# Substitutions in a nanobody directed at a bacterial YlxR domain-containing protein

The target was a bacterial YlxR domain-containing protein.

Target sequence: MKVKKIPLRMCTGCMEMKPKKELIRVVRSQDGEVSMDLTGKKSGRGAYICKDIECLEKAFKTKRLSRNLDAVIDEEIYNRLREEIINE

Starting nanobody, numbered sequentially along the chain: EVQLVESGGGVVQPGGSLRLSCAASGFTISDYDTSWVRQAPGKGPEWVSSIDRKGGDTMYADSVKGRFTISRDNSKNTLYLQMNSLRPEDTALYYCAKDSPGGGELDRSSQGTLVTVSS

The predicted pose of the binder on its target:
């Protein structure tokens, strides 16, 4: 069967299971750097969020993003991720 | 050779209790965030509860808060879900999932255990 089922992932913000294509992956690299994984190819620990500023904010404020990435997410990193969601 | 085997489901009346177990093999359960997910007949999967790998912090869906308790026993490599005050809407196939390094992966990789709550 060539029609693929879209894998579901859970948004760290709203905690709903959604098609992976509707989510943005955030990755902590081996070096500890946190960034968006726009290609799906970055190695490291990841977390998914909706393409929605409210979900990013919720994931940050509840500490779920830092917990899932095993990383400290300070204000500077949060603001950079926020800008990446706003940009096309 | 990663395996998750759920047990403890059954038929119970409203207001009853069940304790689900999820025995893990092929990996150490405390190295991963682990979750319970349920899927009612004809519906999509619904996240129920998670326990984080580090401090054992727990999270619950609003629909089960105060009634369900997630826990784990690292010496038995087993995840648990204590379900109290069960309601008919809790009827579902329950399965456990380990989160992958890619994050958020809660797809079913096991048979699950069926919980039926009915009079």
């Amino acid at each position: 069967m060539k029609v693929k089922k879209i894998p579901l992932r859970m948004c760290t913000g709203c905690m709903e299971m959604k098609p992976k294509k509707e989510l943005i992956r955030v990755v902590r690299s081996q070096d500890g750097e946190v960034s968006m994984d726009l290609t799906g190819k970055k190695s490291g620990r990841g977390a998914y969020i909706c393409k929605d500023i409210e979900c990013l904010e919720k994931a940050f404020k509840t500490k779920r993003l830092s917990r899932n990435l095993d990383a400290v997410i300070d204000e500077e990193i949060y603001n950079r991720l926020r800008e990446e969601i706003i940009n096309e | 050779e990663v395996q998750l085997v759920e047990s403890g489901g059954g038929v119970v009346q409203p207001g009853g209790s069940l304790r689900l177990s999820c025995a893990a093999s092929g990996f150490t359960i405390s190295d991963y965030d682990t979750s319970w997910v349920r899927q009612a007949p004809g519906k999509g999967p619904e996240w129920v509860s998670s326990i984080d790998r580090k401090g054992g912090d727990t999270m619950y869906a609003d629909s089960v808060k105060g009634r369900f308790t997630i826990s784990r026993d690292n010496s038995k490599n087993t995840l648990y879900l204590q379900m109290n005050s069960l309601r008919p809407e809790d009827t579902a196939l329950y399965y456990c999932a380990k989160d992958s390094p890619g994050g958020g992966e809660l797809d079913r990789s096991s048979q699950g255990t069926l919980v039926t709550v009915s009079s």

All structures and binding outcomes described here were computed, and none was measured.

## 1. Variant D57Q + M59Y + G103N

With D57Q + M59Y + G103N introduced, the predicted affinity of the binder fell sharply. In the starting binder, M59 had rested against target R64, D57 had grazed target R67, and G103 had lightly touched target R9, G46 and Y48. The variant could not be placed reliably on the target, so no contact explained the loss. The starting design remained the parent sequence.

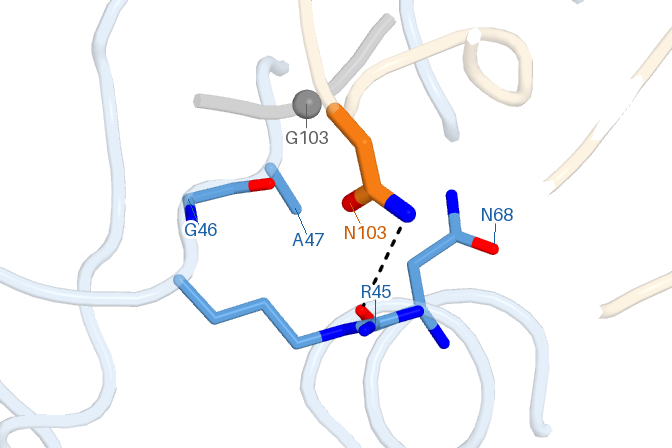
Binder G103N near target R45, G46, A47 and N68, with the old side chain in gray, the new one in orange and target residues in blue. Dashes in these pictures mark polar contacts in a single prediction; only those that persist from model to model count as bonds in the text.

## 2. Variant G104E

Evaluation of G104E predicted poorer binding to the target. Binder G104 had formed a main-chain hydrogen bond with target M10, whereas the variant had no dependable binding geometry. Glycine permits close backbone approaches, which a glutamate side chain may have obstructed. The substitution was discarded.

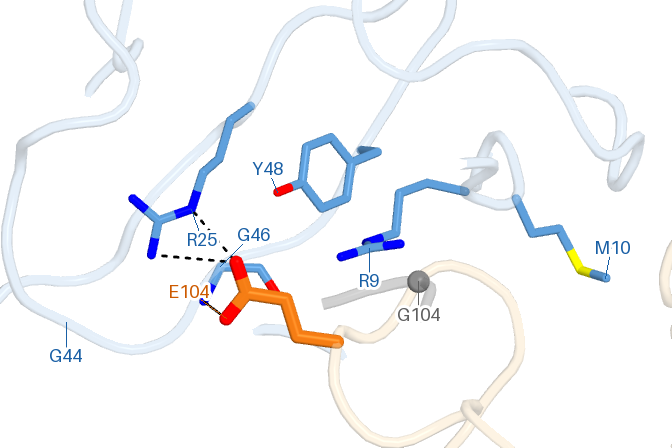
Binder G104E with target R9, M10, R25, G44, G46 and Y48.

## 3. Variant D57Y

Carrying D57Y, the binder formed a stronger predicted interaction than the parent sequence did. The aspartate had scarcely reached target R67, but the tyrosine lay against it, as aromatic rings often do with arginine. This packing apparently outweighed the loss of a salt bridge between binder K54 and target D70. The variant became the parent sequence.

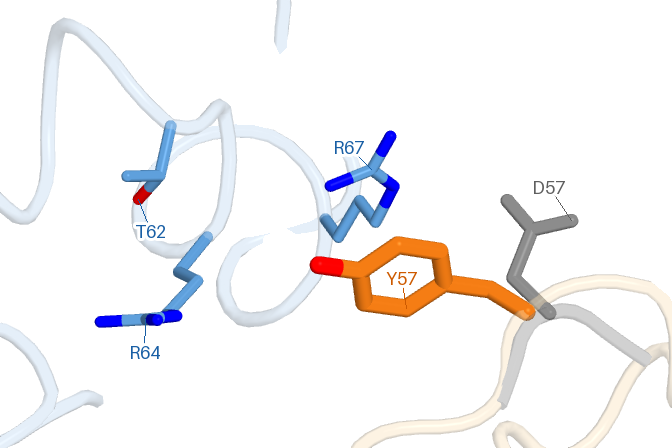
Binder D57Y beside target T62, R64 and R67.

## 4. Variant Y32H

After Y32H, the modelled complex stayed about as stable as before. Neither tyrosine nor histidine at binder position 32 touched the target consistently, which probably explained why exchanging the rings mattered little. Y32 was retained.

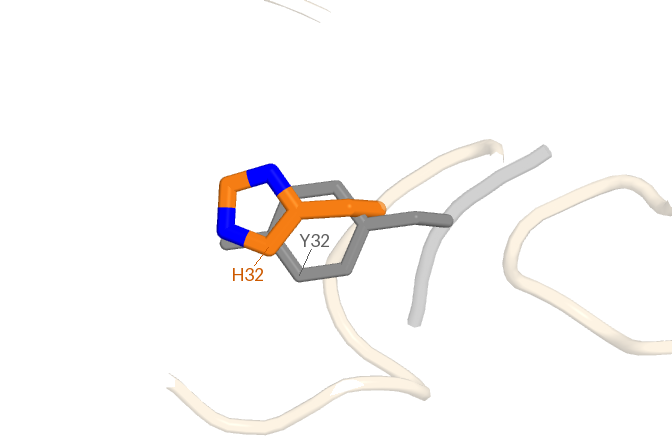
Binder Y32H, with no target residue near enough to be drawn.

## 5. Variant G104Y

In the G104Y variant, the binder's predicted hold on the target was far weaker. As with glutamate, replacing the glycine that bonded to the backbone of target M10 left no reliable pose. Since both an acidic and an aromatic residue did this, lack of room was a likelier cause than charge. The glycine was kept.

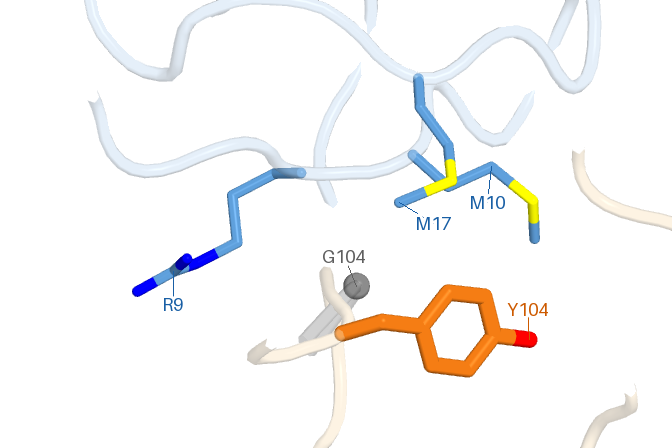
Binder G104Y, superimposed on the earlier design's pose, with target R9, M10 and M17.

## 6. Variant K54H

With K54H introduced, the computed affinity held roughly steady. Binder K54 had already lost its salt bridge to target D70 in this parent, and histidine likewise found no lasting partner, so there seemed to be little at stake. The substitution was not carried forward.

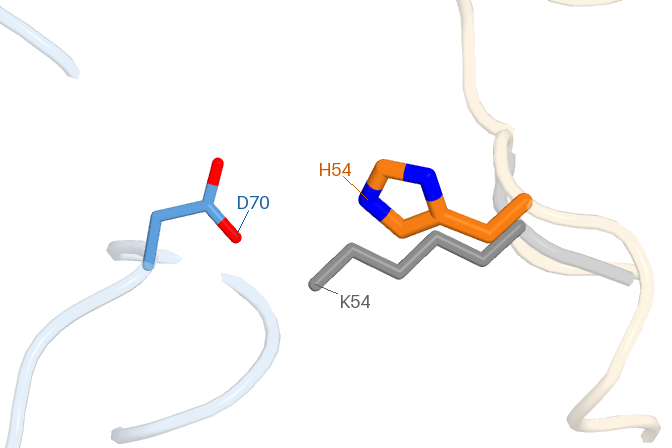
Binder K54H near target D70.

## 7. Variant Y57Q

Modelling Y57Q suggested essentially unchanged binding. The binder's glutamine hydrogen-bonded to target R67 in place of the tyrosine's packing, while binder D107 lost its salt bridge to target R9. Position 57 thus appeared to accept either neutral residue, each longer than the original aspartate and able to reach the arginine. The parent sequence kept Y57.

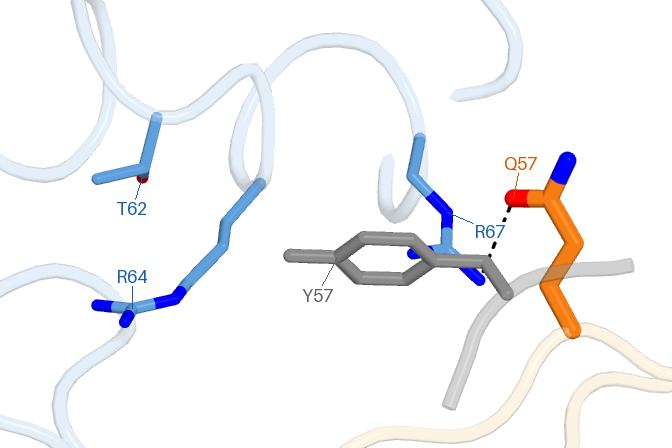
Binder Y57Q beside target T62, R64 and R67.

## 8. Variant G103S

Carrying G103S, the binder was predicted to interact more weakly than the parent sequence. The glycine had brushed target R9, G46 and Y48, but serine made no persistent contact, and neighbouring binder G102 lost its backbone hydrogen bond to target R25. Even a small side chain may therefore have altered the shape of this loop. The variant was set aside.

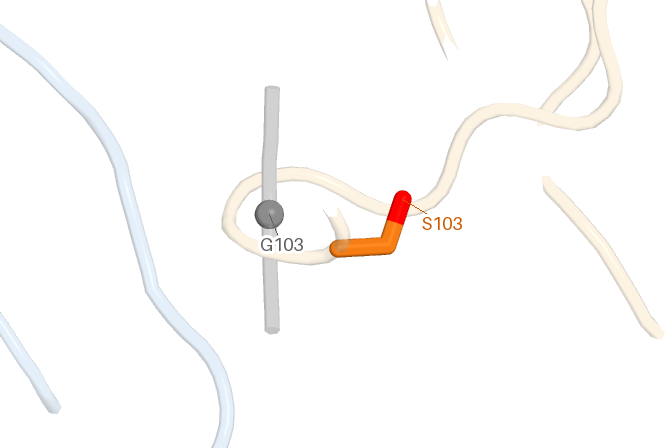
Binder G103S, with the old binder superimposed on the new pose and no target residue close enough to draw.

## 9. Variant D52Y + G102E + D107Y

Owing to D52Y + G102E + D107Y, the modelled complex strengthened. Binder D52 had lacked a stable partner, whereas Y52 packed against target R67 and hydrogen-bonded to target N68. Binder position 102 exchanged a backbone hydrogen bond to target R25 for one to the main chain of target G46. Binder position 107 gave up its salt bridge with target R9 and leaned on target P7.

The pose also shifted. Binder D99 gained a salt bridge with target R45, and the backbone of binder P101 switched from target G46 to R45. Binder G104 lost its bond to target M10, and binder L106 left target M17. The gain could not be assigned to any one substitution, and all three entered the parent sequence.

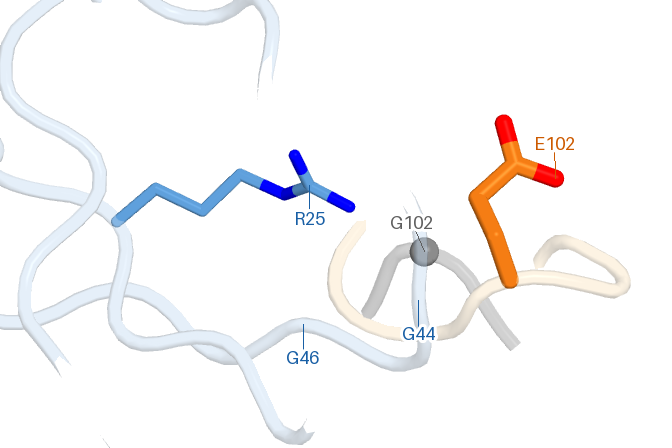
Binder G102E with target R25, G44 and G46.

## 10. Variant G55D

In the G55D variant, the binder's computed hold on the target was stronger. Glycine had offered no steady contact, while aspartate formed a salt bridge with target R67. Binder Y52 and Y57 already packed against that arginine, so the carboxylate plausibly added charge complementarity to an existing aromatic fit. This variant became the parent sequence.

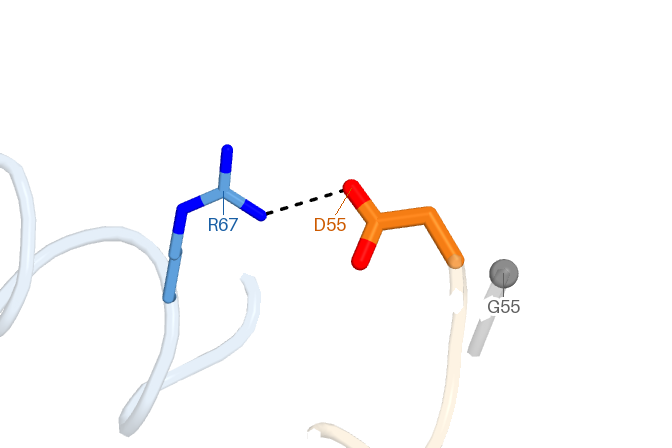
Binder G55D beside target R67.

## 11. Variant D99R

With D99R introduced, the predicted affinity fell steeply. The salt bridge from binder D99 to target R45 gave way to a close approach of positive charges, and binder P101 lost its backbone bond to R45. New hydrogen bonds, including one from binder R99 to the backbone of target G46, apparently could not offset the repulsion. D99 was retained.

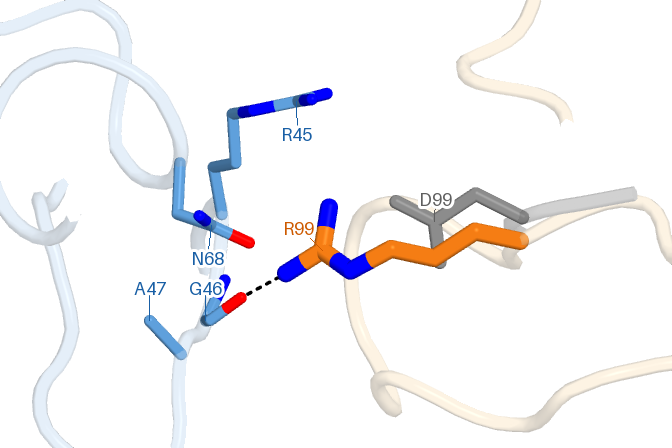
Binder D99R with target R45, G46, A47 and N68.

## 12. Variant R53K

Evaluation of R53K predicted poorer binding. Binder R53 had hydrogen-bonded to the backbone of target R67 and N68 and formed a salt bridge with target D70. Lysine kept only the unfavourable proximity to target R45, which also lost its salt bridge with binder D99. The site seemed to need arginine's branched guanidinium group as well as its charge, and R53 stayed.

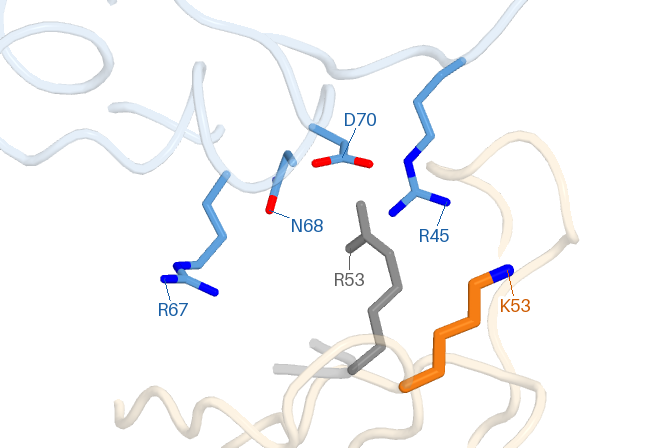
Binder R53K among target R45, R67, N68 and D70.

## 13. Variant R53I

Carrying R53I, the binder formed a far weaker predicted interaction than the parent sequence. Isoleucine, short and nonpolar, replaced none of the arginine's bonds to target R67, N68 and D70, and binder D99 again parted from target R45. Removing a positive charge near R45 was apparently worth much less than this polar network. The substitution was rejected.

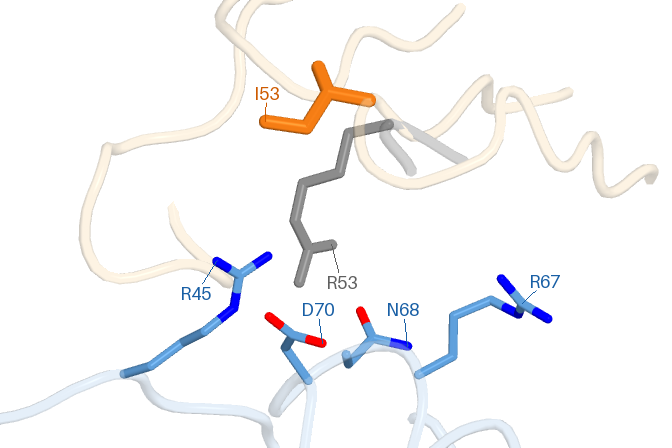
Binder R53I among target R45, R67, N68 and D70.

## 14. Variant D55M + E102A + E105S

Owing to D55M + E102A + E105S, the computed complex weakened greatly. Binder M55 lost the salt bridge to target R67, and binder S105 merely hydrogen-bonded to target R9, where glutamate had provided packing and a salt bridge. Binder A102 left target G46 for packing against target M10 and a main-chain bond with target Y48.

The pairing of binder D99 with target R45 also disappeared. Stripping acids from a surface facing arginines was a likely cause, although their separate contributions were unresolved. The parent sequence stood.

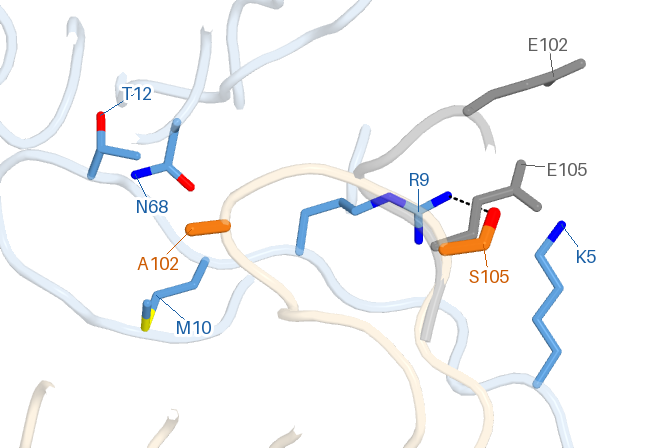
Binder E102A + E105S with target K5, R9, M10, T12 and N68, the old binder superimposed on the new pose.

## 15. Variant Y57Q + S100K + G103Y

In the Y57Q + S100K + G103Y variant, the binder's predicted hold was much weaker. Binder Q57 again hydrogen-bonded to target R67, and binder K100 lost the serine's glancing contact with target R45. The backbone of binder Y103 bonded to target Y48, but binder P101 and E102 lost their backbone bonds to target R45 and G46, which the glycine had skimmed.

Because Y57Q alone had been about neutral in an earlier parent, the substitutions at 100 and 103 were the likelier cause. None was kept.

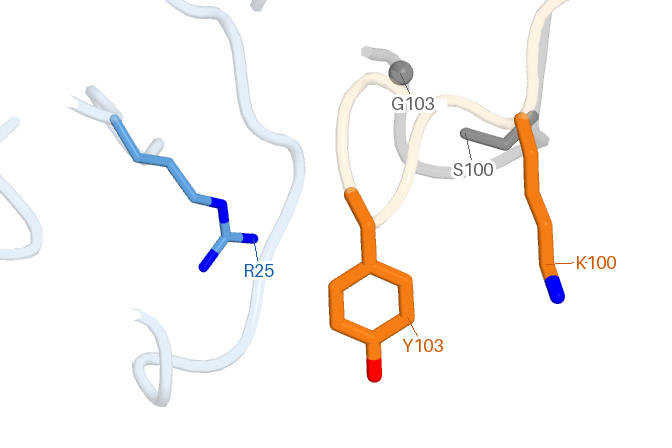
Binder S100K + G103Y with target R25, the old binder superimposed on the new pose.

## 16. Variant R108H

With R108H introduced, the modelled affinity fell. Histidine preserved the arginine's main-chain bond with target K4 and its packing against target K4 and I6, while easing a like-charge approach to K4. Nearby, binder S109 replaced binder L4 against target V3. These contacts did not readily explain the decline. R108 was retained.

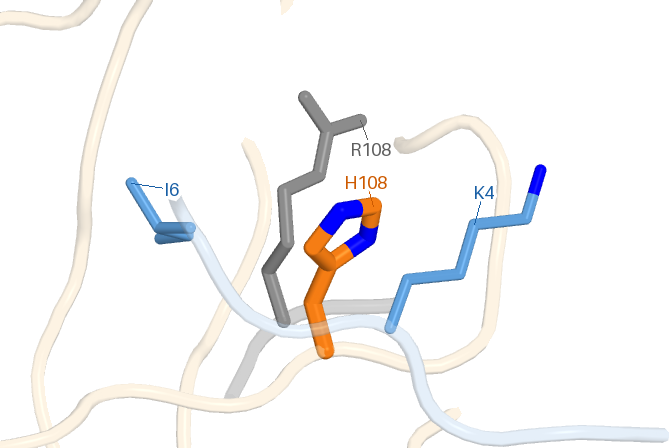
Binder R108H beside target K4 and I6.

## 17. Variant Y52D + E102F + E105G

Modelling Y52D + E102F + E105G suggested much poorer binding. Binder D52 lost the packing against target R67, and binder G105 only grazed target K5 and R9, forfeiting the salt bridge to R9. Binder F102 traded the backbone bond with target G46 for packing against target M10, T12, M15 and N68.

Salt bridges from binder R53 to target D70 and from binder D99 to target R45 also vanished. The new nonpolar contact seemed a poor exchange for these interactions, and the variant was discarded.

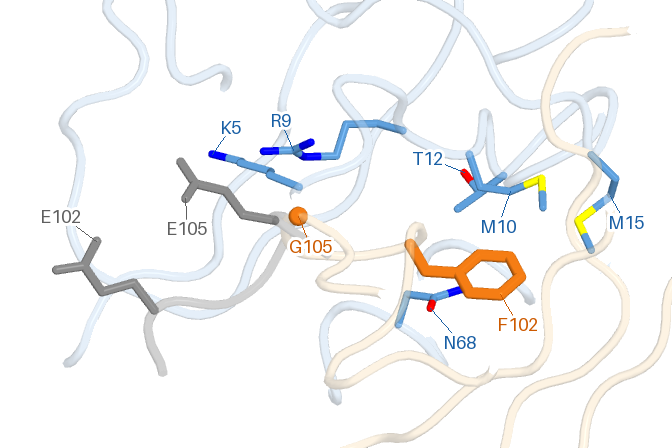
Binder E102F + E105G with target K5, R9, M10, T12, M15 and N68, the old binder superimposed on the new pose.

## 18. Variant Y52Q + E102Y + G103E

Carrying Y52Q + E102Y + G103E, the binder was predicted to interact far more weakly than the parent sequence. Binder Q52 replaced aromatic packing with hydrogen bonds to target R67 and N68. The backbone at binder position 102 switched from target G46 to R25, that of binder E103 bonded to target Y48, and binder P101 lost its bond to target R45. The result fitted the earlier sensitivity at G103 without isolating it. The parent sequence was unchanged.

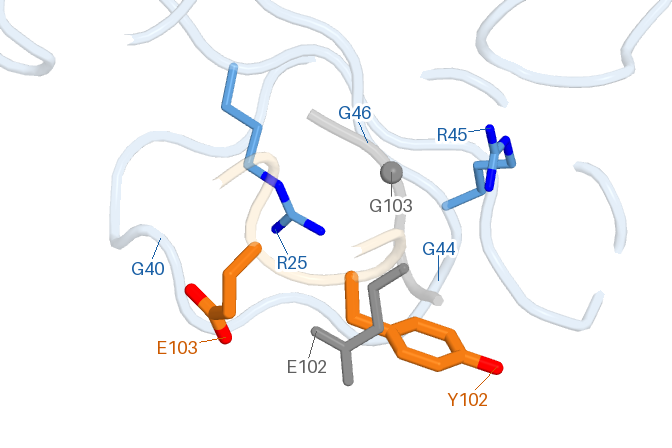
Binder E102Y + G103E with target R25, G40, G44, R45 and G46.

## 19. Variant D55G + Y57D + Y107D

Owing to D55G + Y57D + Y107D, which restored three starting residues, the modelled complex weakened. Binder G55 lost the salt bridge to target R67, although binder D57 formed one in place of the tyrosine's packing. Binder Y107 had by now lain along target V3, K4 and K5, whereas aspartate only skimmed target L8 and R9.

In the shifted pose, binder E102 gained salt bridges with target R9 and K20, but binder V2 and L4 left target V3, and binder W47 left target M17. Extra charge pairing apparently did not repay the lost packing, and the variant was not adopted.

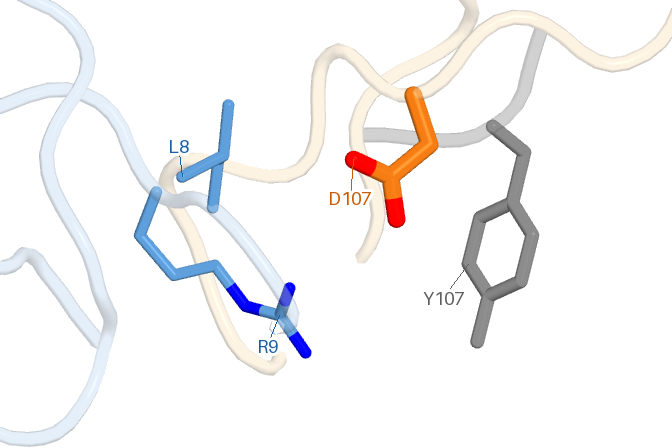
Binder Y107D with target L8 and R9, the old binder superimposed on the new pose.

## The resulting design and the preferences of the target

The best design was variant 10, which carried D52Y + G55D + D57Y + G102E + D107Y and was predicted to bind far better than the starting nanobody.

Final sequence: EVQLVESGGGVVQPGGSLRLSCAASGFTISDYDTSWVRQAPGKGPEWVSSIYRKDGYTMYADSVKGRFTISRDNSKNTLYLQMNSLRPEDTALYYCAKDSPEGGELYRSSQGTLVTVSS

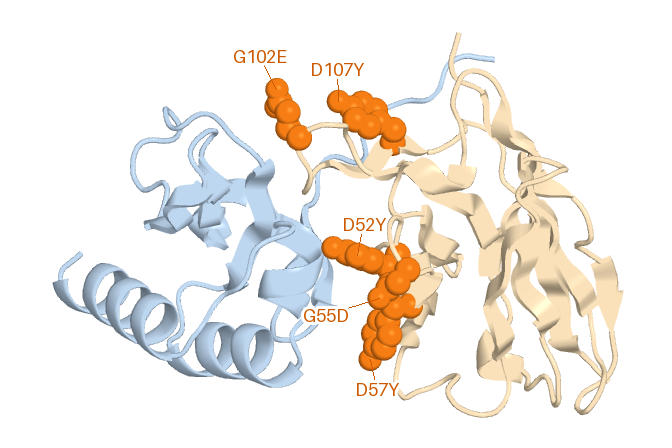
The whole final complex, with the target in pale blue, the binder in pale orange and side chains that differ from the start as orange spheres.

The predictions favoured a binder that met the target's arginines with both packing and negative charge. Target R67 was held by binder Y52, D55 and Y57, with glutamine a comparable option at 57 in an earlier parent. Binder D99 and E105 paired with target R45 and R9, respectively. At binder position 53, arginine was preferred to lysine or isoleucine, probably because it reached both the target backbone and target D70. Binder K54 also paired with D70 in the final model.

Main-chain bonds and nonpolar packing completed the interface. The backbones of binder E102, L106 and R108 bonded to target G46, I6 and K4, respectively, and arginine was preferred to histidine at 108. The aromatic binder Y107 lay along the target's N-terminal segment, while binder V37, P45, W47 and M59 covered the hydrophobic patch of target L8, M10, M15 and M17.

The predictions disfavoured a positive charge at binder position 99, replacement of R53, and side chains at G103 or G104, the latter tested only in the earlier pose. They also disfavoured combinations that removed the acids and tyrosines facing the target's basic residues, even when new contacts formed elsewhere.